A phenylalanine lay at the heart of a largely hydrophobic site on the retrotransposon gag domain-containing protein of Austropuccinia psidii MF-1, where two helices of a 90-residue minibinder converged on its ring.

Target sequence: MGQALLREVPKLKEWPHFSGEGEYDHVEFIRGIEMIKEDFELLDRLVTARFKTLFTRSAHRWYIKLIQGHGHQSWTWWKTQIINKRANDACRFKVEKAFESAKFSADKDKSLPLFFQQKDRLTALYPDISEFMIHSRILRQFGCDLEHAVKSRTT

Starting binder sequence: MSRLDGMSLEEIRRQIEKAARVFRESLERARREYEEALREAERTGSEGDREVAEAYRRQAERAEAKLELFLEVFGKFFGEIVERREREAR

Backbone model:
Amino acid sequence: MGQALLREVPKLKEWPHFSGEGEYDHVEFIRGIEMIKEDFELLDRLVTARFKTLFTRSAHRWYIKLIQGHGHQSWTWWKTQIINKRANDACRFKVEKAFESAKFSADKDKSLPLFFQQKDRLTALYPDISEFMIHSRILRQFGCDLEHAVKSRTT
Amino acid sequence: MSRLDGMSLEEIRRQIEKAARVFRESLERARREYEEALREAERTGSEGDREVAEAYRRQAERAEAKLELFLEVFGKFFGEIVERREREAR
Repeated sequence: MGQALLREVPKLKEWPHFSGEGEYDHVEFIRGIEMIKEDFELLDRLVTARFKTLFTRSAHRWYIKLIQGHGHQSWTWWKTQIINKRANDACRFKVEKAFESAKFSADKDKSLPLFFQQKDRLTALYPDISEFMIHSRILRQFGCDLEHAVKSRTT
Repeated sequence: MSRLDGMSLEEIRRQIEKAARVFRESLERARREYEEALREAERTGSEGDREVAEAYRRQAERAEAKLELFLEVFGKFFGEIVERREREAR
């Protein structure tokens, strides 16, 4: 507790929490931690000791996996991990959105490149996905996107 | 660089044929289900069984329409060869 013994450190519920589910959740968390760390002159260990409670929801699961095989780490190390987690999640989200928003058409010149783009997207999202599952997912999308044309070929 | 730009025409054809096989397998399964449901409806004479058979018939028709549309969009590039292989496989 060093110099901060003359000023009470905020109760744990008054600390910022990190769920990993907000768009700028990591920015707000890092700023809040740094403000408390500076205001109360806390050593890194005193800050990181609270993380078990401060990381909630998906961030808690991420935290548990990350500390496996690691001992105590500095606040700078943790800040880097939090920033990298959000960057990786944003990249994945962009790929997921691109896959879901794309639409097949009856125009071969548009749909052929899209077919292979969708294969690449699924491979990036699910590294262990089988080729059969890739094709099944893409063909389901193809049928849905061209449902009107499919129906016009039925009685 | 997109993956398509680095692919030969034969690689593209092979991948499209693999995807078409998924549709063919789905269609053959739907046809078998229809034939089984039709036999059951004929054996029992049940109106409920006929309604089930009709639902499977529509499912098989839709699966066939999807395959035909897929081959029209993607297989026209290789159309006669793909269609010939389908006829010979029956």

That target residue, Phe142, was surrounded by the binder's Phe23, Leu69, Phe70, Val73 and Phe74. Target Leu112, Phe115 and Phe116 extended the nonpolar surface, while Asp120, Glu131 and Arg153 formed salt bridges with the binder. Throughout, residues numbered above 100 belong to the target. Every structure and every effect on binding described here was predicted by computation, not measured.

## Trial 1: Positions 72 and 74

Glu72→Leu + Phe74→Tyr was expected to give a much weaker binder than the starting design. Glu72 had formed a salt bridge with target Arg153, and Phe74 had nestled among Ser111, Leu112, Phe115 and Phe142. The variant could not be placed reliably on the target, so its contacts were unknown. Removing the charge or burying a hydroxyl could each have been costly.

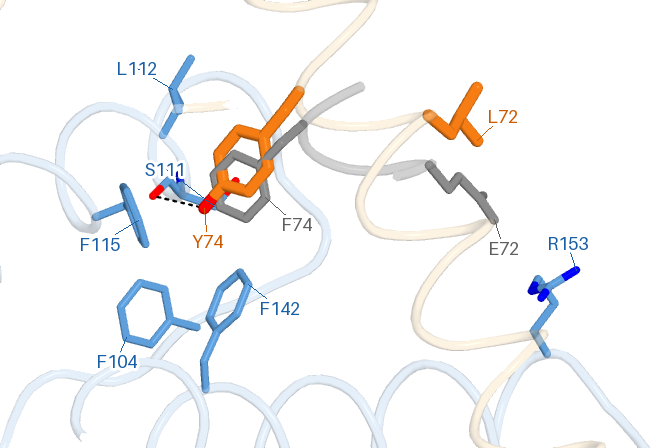
Phe74→Tyr and Glu72→Leu near target Phe115, Phe142 and Arg153, with old side chains gray, new ones orange and target residues blue. The close-ups each come from a single predicted structure, whose polar contacts are dashed; the description keeps to bonds found in a majority of the models.

## Trial 2: Positions 3 and 65

Arg3→Glu + Ala65→Val was expected to hurt binding severely. The salt bridge from Arg3 to target Asp120 gave way to neighboring negative charges, a likely source of repulsion. Val65 kept alanine's contacts with Val150 and Arg153 and added Thr154, though its own effect could not be separated.

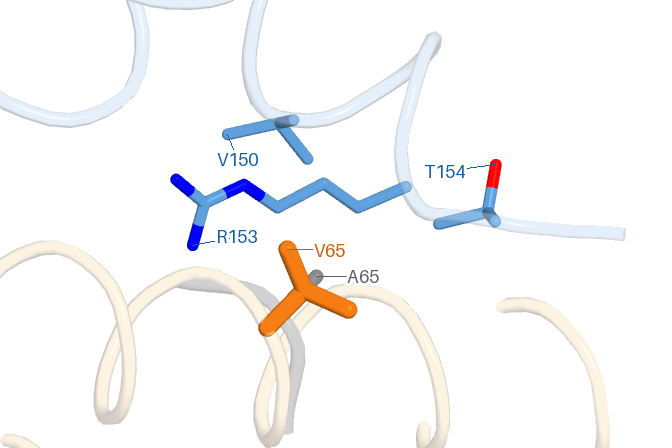
Ala65→Val beside target Val150, Arg153 and Thr154.

## Trial 3: Positions 15 and 77

With Gln15→Glu + Phe77→Glu, the design was expected to be a stronger binder, and it became the current lead. Position 15 stayed against target Phe116 and exchanged its hydrogen bond to Lys119 for a salt bridge. Phe77 had made no lasting contact, whereas Glu77 hydrogen-bonded to the backbone of Lys110, Ser111 and Leu112 and to the Ser111 side chain. Carboxylates suit the exposed amide groups where a helix begins, as one did here. These gains apparently outweighed placing Glu15 near target Glu131 and Glu77 near Asp109.

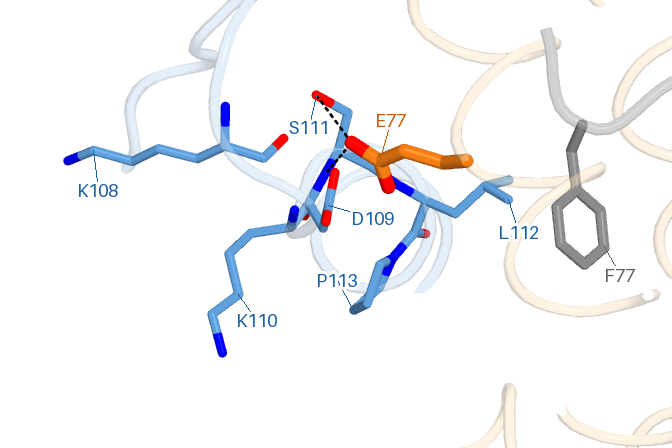
Phe77→Glu beside target Lys110, Ser111 and Leu112, with the old binder overlaid on the new pose.

## Trial 4: Positions 23 and 61

Phe23→Arg + Glu61→Leu was expected to make a far weaker binder than the current lead. Arg23 abandoned the ring's packing against target Leu139 and Phe142, instead touching Cys144 and bonding to the backbone of Gly143 and Asp145. Leu61 lost glutamate's contact with Thr154 and hydrogen bonds to Thr155. A charge at position 23 probably suited the nonpolar patch poorly.

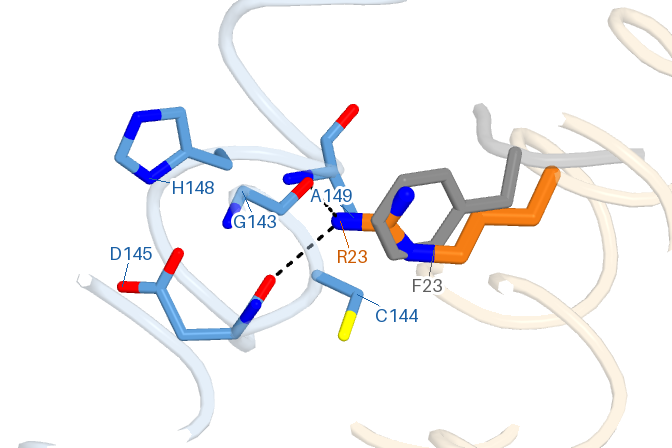
Phe23→Arg near target Gly143, Cys144 and Asp145, with the old binder overlaid on the new pose.

## Trial 5: Positions 12 and 78

A much weaker binder was expected from Ile12→Pro + Phe78→Leu. Position 12 shifted from target Leu112 to Phe116, and position 78 lost its glancing contact with Leu112. Proline lacks the amide hydrogen that helical bonding needs, so it may have disturbed the binder's second helix.

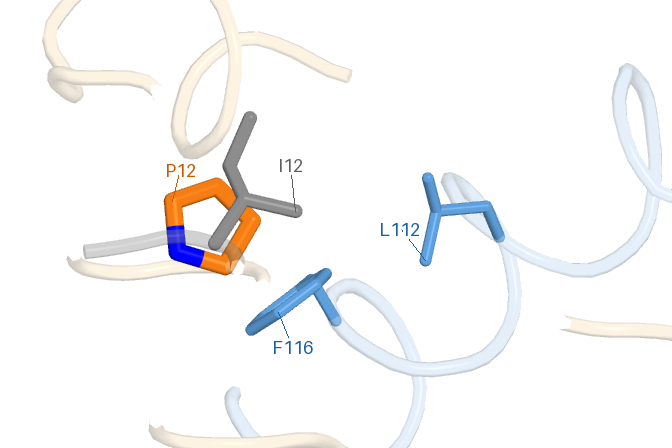
Ile12→Pro beside target Leu112 and Phe116.

## Trial 6: Positions 62 and 69

Arg62→Gln + Leu69→Phe was expected to hurt greatly. Gln62 settled against target Val150, which arginine had only grazed. Phe69 retained Phe142, Leu146 and Ala149, lost Arg153 and reached Ala106, Leu139 and Asp145. Contacts along the binder's second helix also shifted, suggesting that the bulky ring gained its reach by disturbing the wider fit.

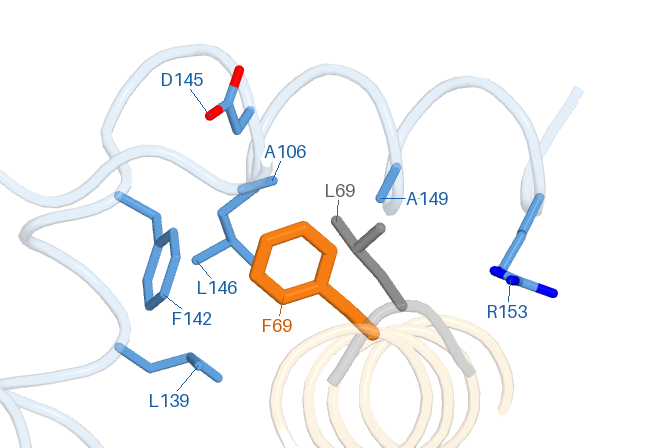
Leu69→Phe among target Leu139, Phe142, Leu146, Ala149 and Arg153.

## Trial 7: Positions 73 and 77

The design bearing Val73→Gln + Glu77→Trp was expected to be a far weaker binder. Gln73 lost valine's contact with target Ala106 and only brushed Leu146. Trp77 lay against Lys108, Ser111 and Leu112 but made none of glutamate's hydrogen bonds, for which packing was probably a poor replacement.

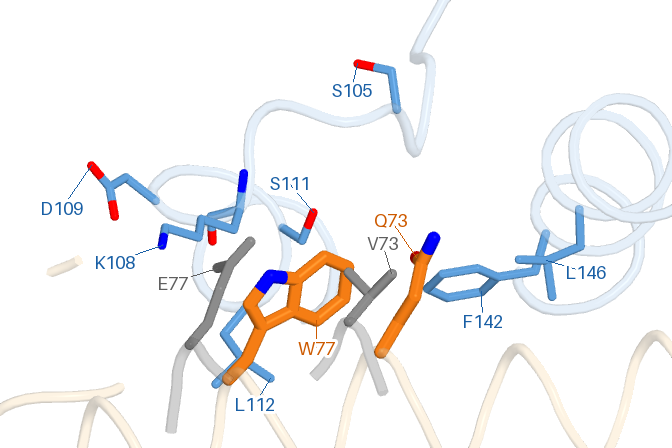
Glu77→Trp and Val73→Gln near target Lys108, Ser111, Leu112 and Leu146.

## Trial 8: Positions 12 and 74

Ile12→Gly + Phe74→Val was expected to hurt binding badly. Gly12 no longer reached target Leu112, and Val74 kept only Phe115 from the ring's former neighbors. Both substitutions removed hydrophobic bulk, probably leaving gaps, and glycine may also have loosened its helix.

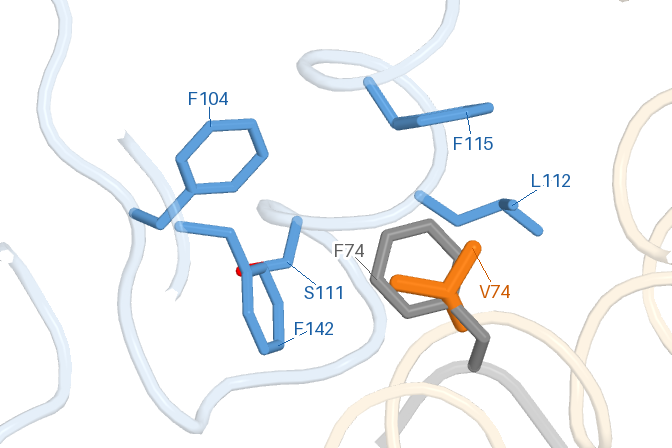
Phe74→Val among target Ser111, Leu112, Phe115 and Phe142.

## Trial 9: Positions 23 and 81

Phe23→Leu + Ile81→Leu was expected to help, and both substitutions joined Glu15 and Glu77 in the current lead. Leu23 kept target Leu139 but gave up Phe142, while position 81 still only skimmed Leu112. Elsewhere, binder Ile12 regained Phe116 and Lys66 bonded to the Leu139 backbone, although Glu77 lost its bond to the Ser111 side chain. The smaller residue at 23 may have let the helices settle better, but neither substitution was tested alone.

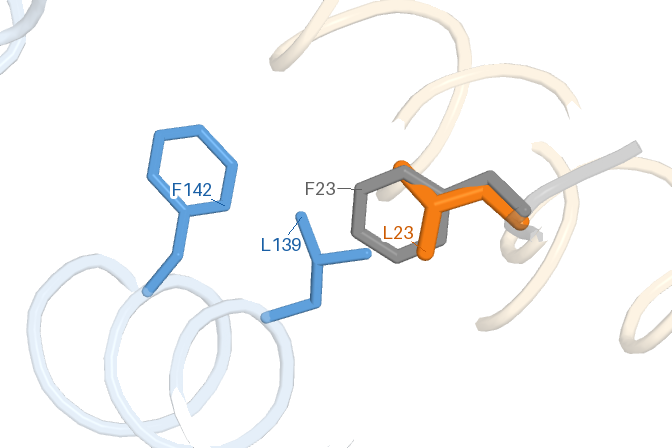
Phe23→Leu beside target Leu139 and Phe142.

## Trial 10: Positions 6 and 25

Gly6→Arg + Glu25→Val was expected to leave binding about the same and was not kept. Neither position made steady contact with the target before or after, which probably explained the tolerance, even though binder Arg3 lost its packing against Phe116 and Asp120.

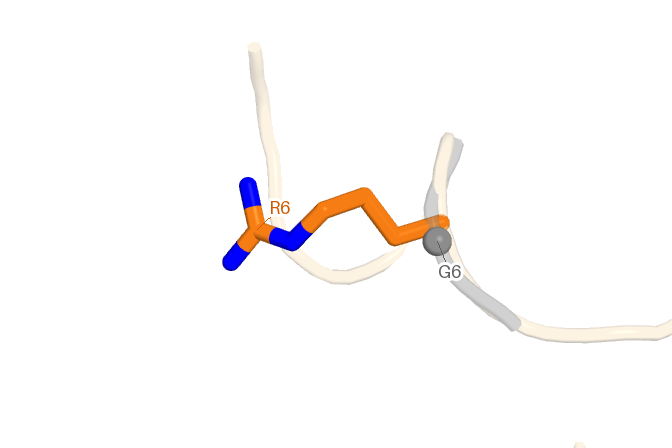
Gly6→Arg, with no target residue near enough to draw.

## Trial 11: Positions 69 and 74

Leu69→Glu + Phe74→Trp was expected to produce a much weaker binder. Glu69 retained only target Leu146, and neither new side chain touched Phe142. The carboxylate was probably unwelcome on this hydrophobic surface, and tryptophan may have been too large to sit as phenylalanine had.

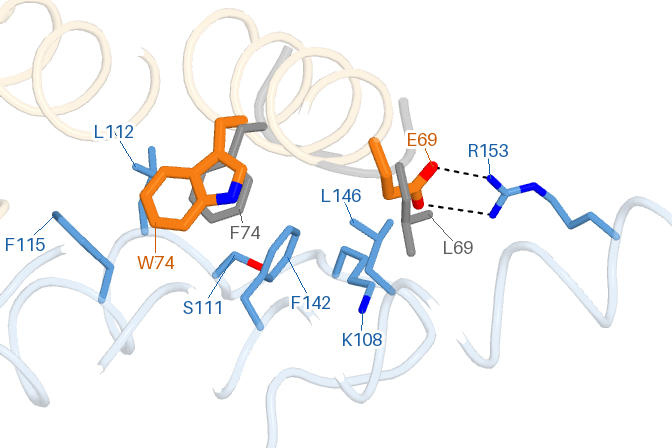
Phe74→Trp and Leu69→Glu near target Phe115, Phe142 and Leu146.

## Trial 12: Positions 23 and 74

A weaker binder was expected from Leu23→Trp + Phe74→Leu. Trp23 kept target Leu139 and added Phe115 and His135, but Leu74 lost Phe104 and Phe142. The salt bridge from binder Lys18 to Glu131 also disappeared. Extra bulk at 23 seemingly could not compensate for the missing ring at 74, and may itself have interfered.

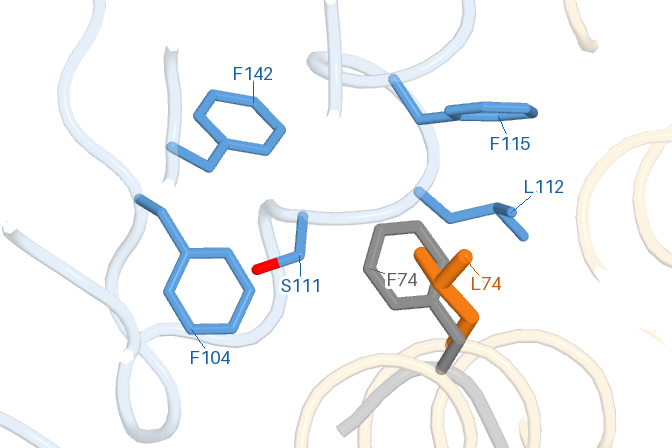
Phe74→Leu among target Phe104, Leu112, Phe115 and Phe142.

## Trial 13: Positions 40 and 64

Glu40→Lys + Glu64→Lys was expected neither to help nor to hurt, and the current lead stood. Neither position engaged the target with either charge, which likely made the reversals harmless.

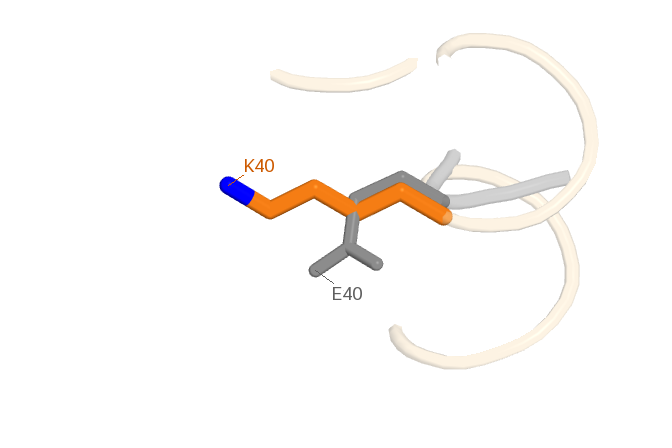
Glu40→Lys, with no target residue within drawing range.

## Trial 14: Positions 16 and 69

Ile16→Leu + Leu69→Ile was expected to give a comparable binder and was not carried forward. Position 16 still rested on target Leu112. Ile69 kept Phe142, Ala149 and Arg153 while trading Leu146 for Val150. An aliphatic side chain of leucine's size thus seemed to fit where phenylalanine and glutamate had not.

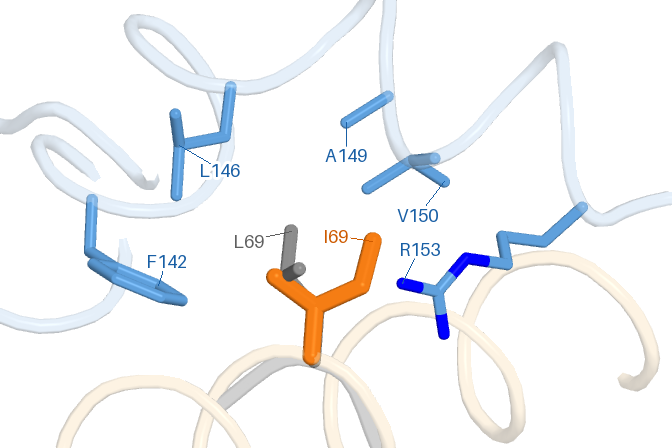
Leu69→Ile among target Phe142, Leu146, Ala149, Val150 and Arg153.

## Trial 15: Positions 15 and 23

Little change in binding was expected from Glu15→Gln + Leu23→Ser, so the current lead remained. Gln15 replaced the salt bridge with hydrogen bonds to target Lys119, Glu131 and His135, removing a like-charge pairing as well. Ser23 still touched Leu139. Neither a charge at 15 nor bulk at 23 appeared essential, although opposing effects could have cancelled.

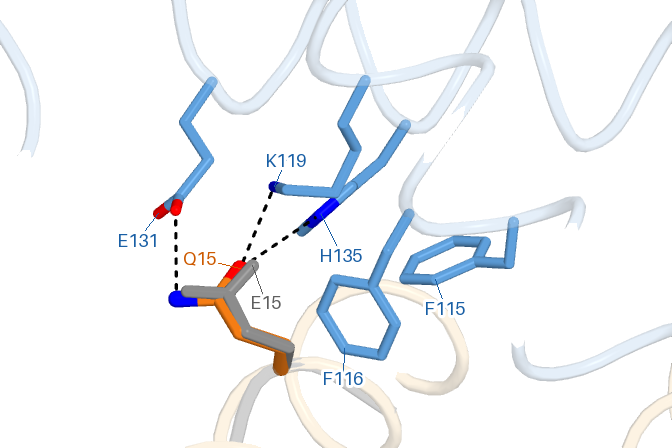
Glu15→Gln near target Lys119, Glu131 and His135, with the old binder overlaid on the new pose.

## Trial 16: Positions 61 and 78

Glu61→Gln + Phe78→Met was expected to be roughly neutral and was set aside. Gln61 stayed against target Thr154 without the hydrogen bond to the Thr155 backbone, suggesting that this bond mattered little. Met78, like phenylalanine, only grazed Leu112.

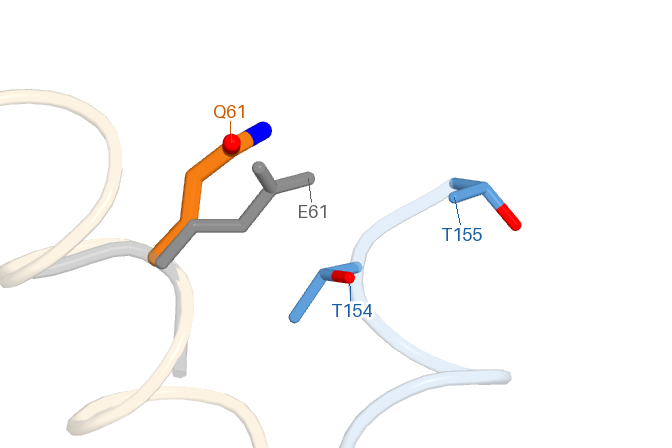
Glu61→Gln beside target Thr154 and Thr155.

## Trial 17: Positions 66 and 78

With Lys66→Arg + Phe78→Ile, binding was expected to stay much as it was, and neither substitution was retained. Arg66 kept target Val150 but lost Gly143 and the bond to the Leu139 backbone, while Ile78 made fuller contact with Leu112. These changes may have been minor or may have offset each other.

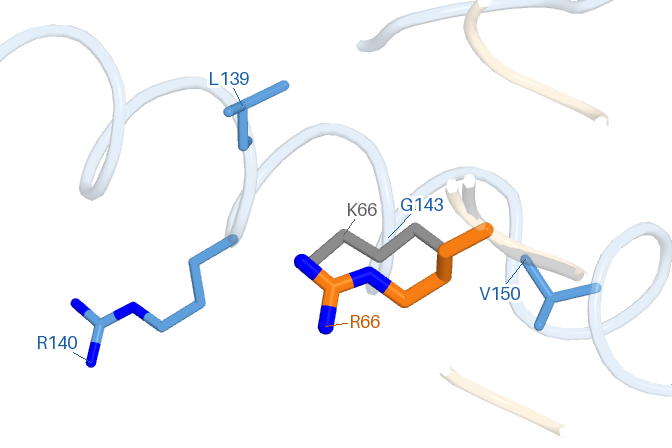
Lys66→Arg near target Leu139, Gly143 and Val150.

## The resulting design and its lessons

The best design came from trial 9 and carried Gln15→Glu + Phe23→Leu + Phe77→Glu + Ile81→Leu. It was expected to be a much stronger binder than the starting design, and its interface was modelled with confidence.

Final binder sequence: MSRLDGMSLEEIRREIEKAARVLRESLERARREYEEALREAERTGSEGDREVAEAYRRQAERAEAKLELFLEVFGKEFGELVERREREAR

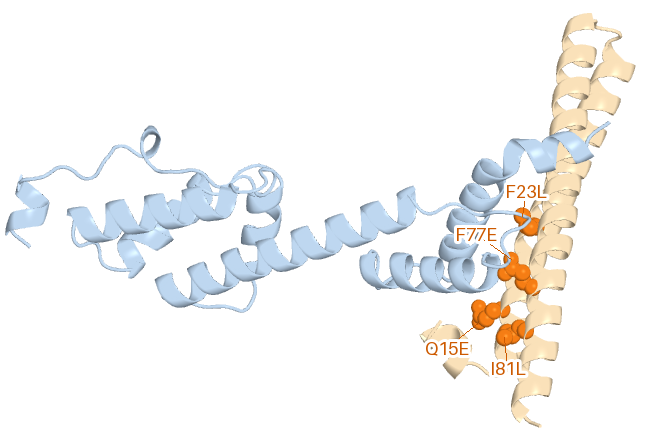
The final complex, with the target pale blue, the binder pale orange and the side chains that differ from the start as orange spheres.

The predictions favored a closely fitted hydrophobic center. Binder Phe74 lay among target Phe104, Leu112, Phe115 and Phe142, and every design that replaced it fared worse, though always with a second substitution present. Position 69 suited leucine or isoleucine, alongside Phe70 on target Leu139 and Phe142. Ile12 and an aliphatic residue at 16 covered target Leu112, while position 23 accepted leucine or serine.

Around that center, the predictions favored matched polar groups: Glu77 at the target backbone from Lys110 to Leu112, glutamate or glutamine at 15 beside Lys119, and Arg3 opposite Asp120. Lys18 and Glu72 supplied salt bridges to target Glu131 and Arg153. As far as paired substitutions could show, the things to avoid were proline or glycine at 12, an acid at 3 or 69, arginine at 23, and large aromatic rings at 23, 69 or 77, even where they touched more of the target.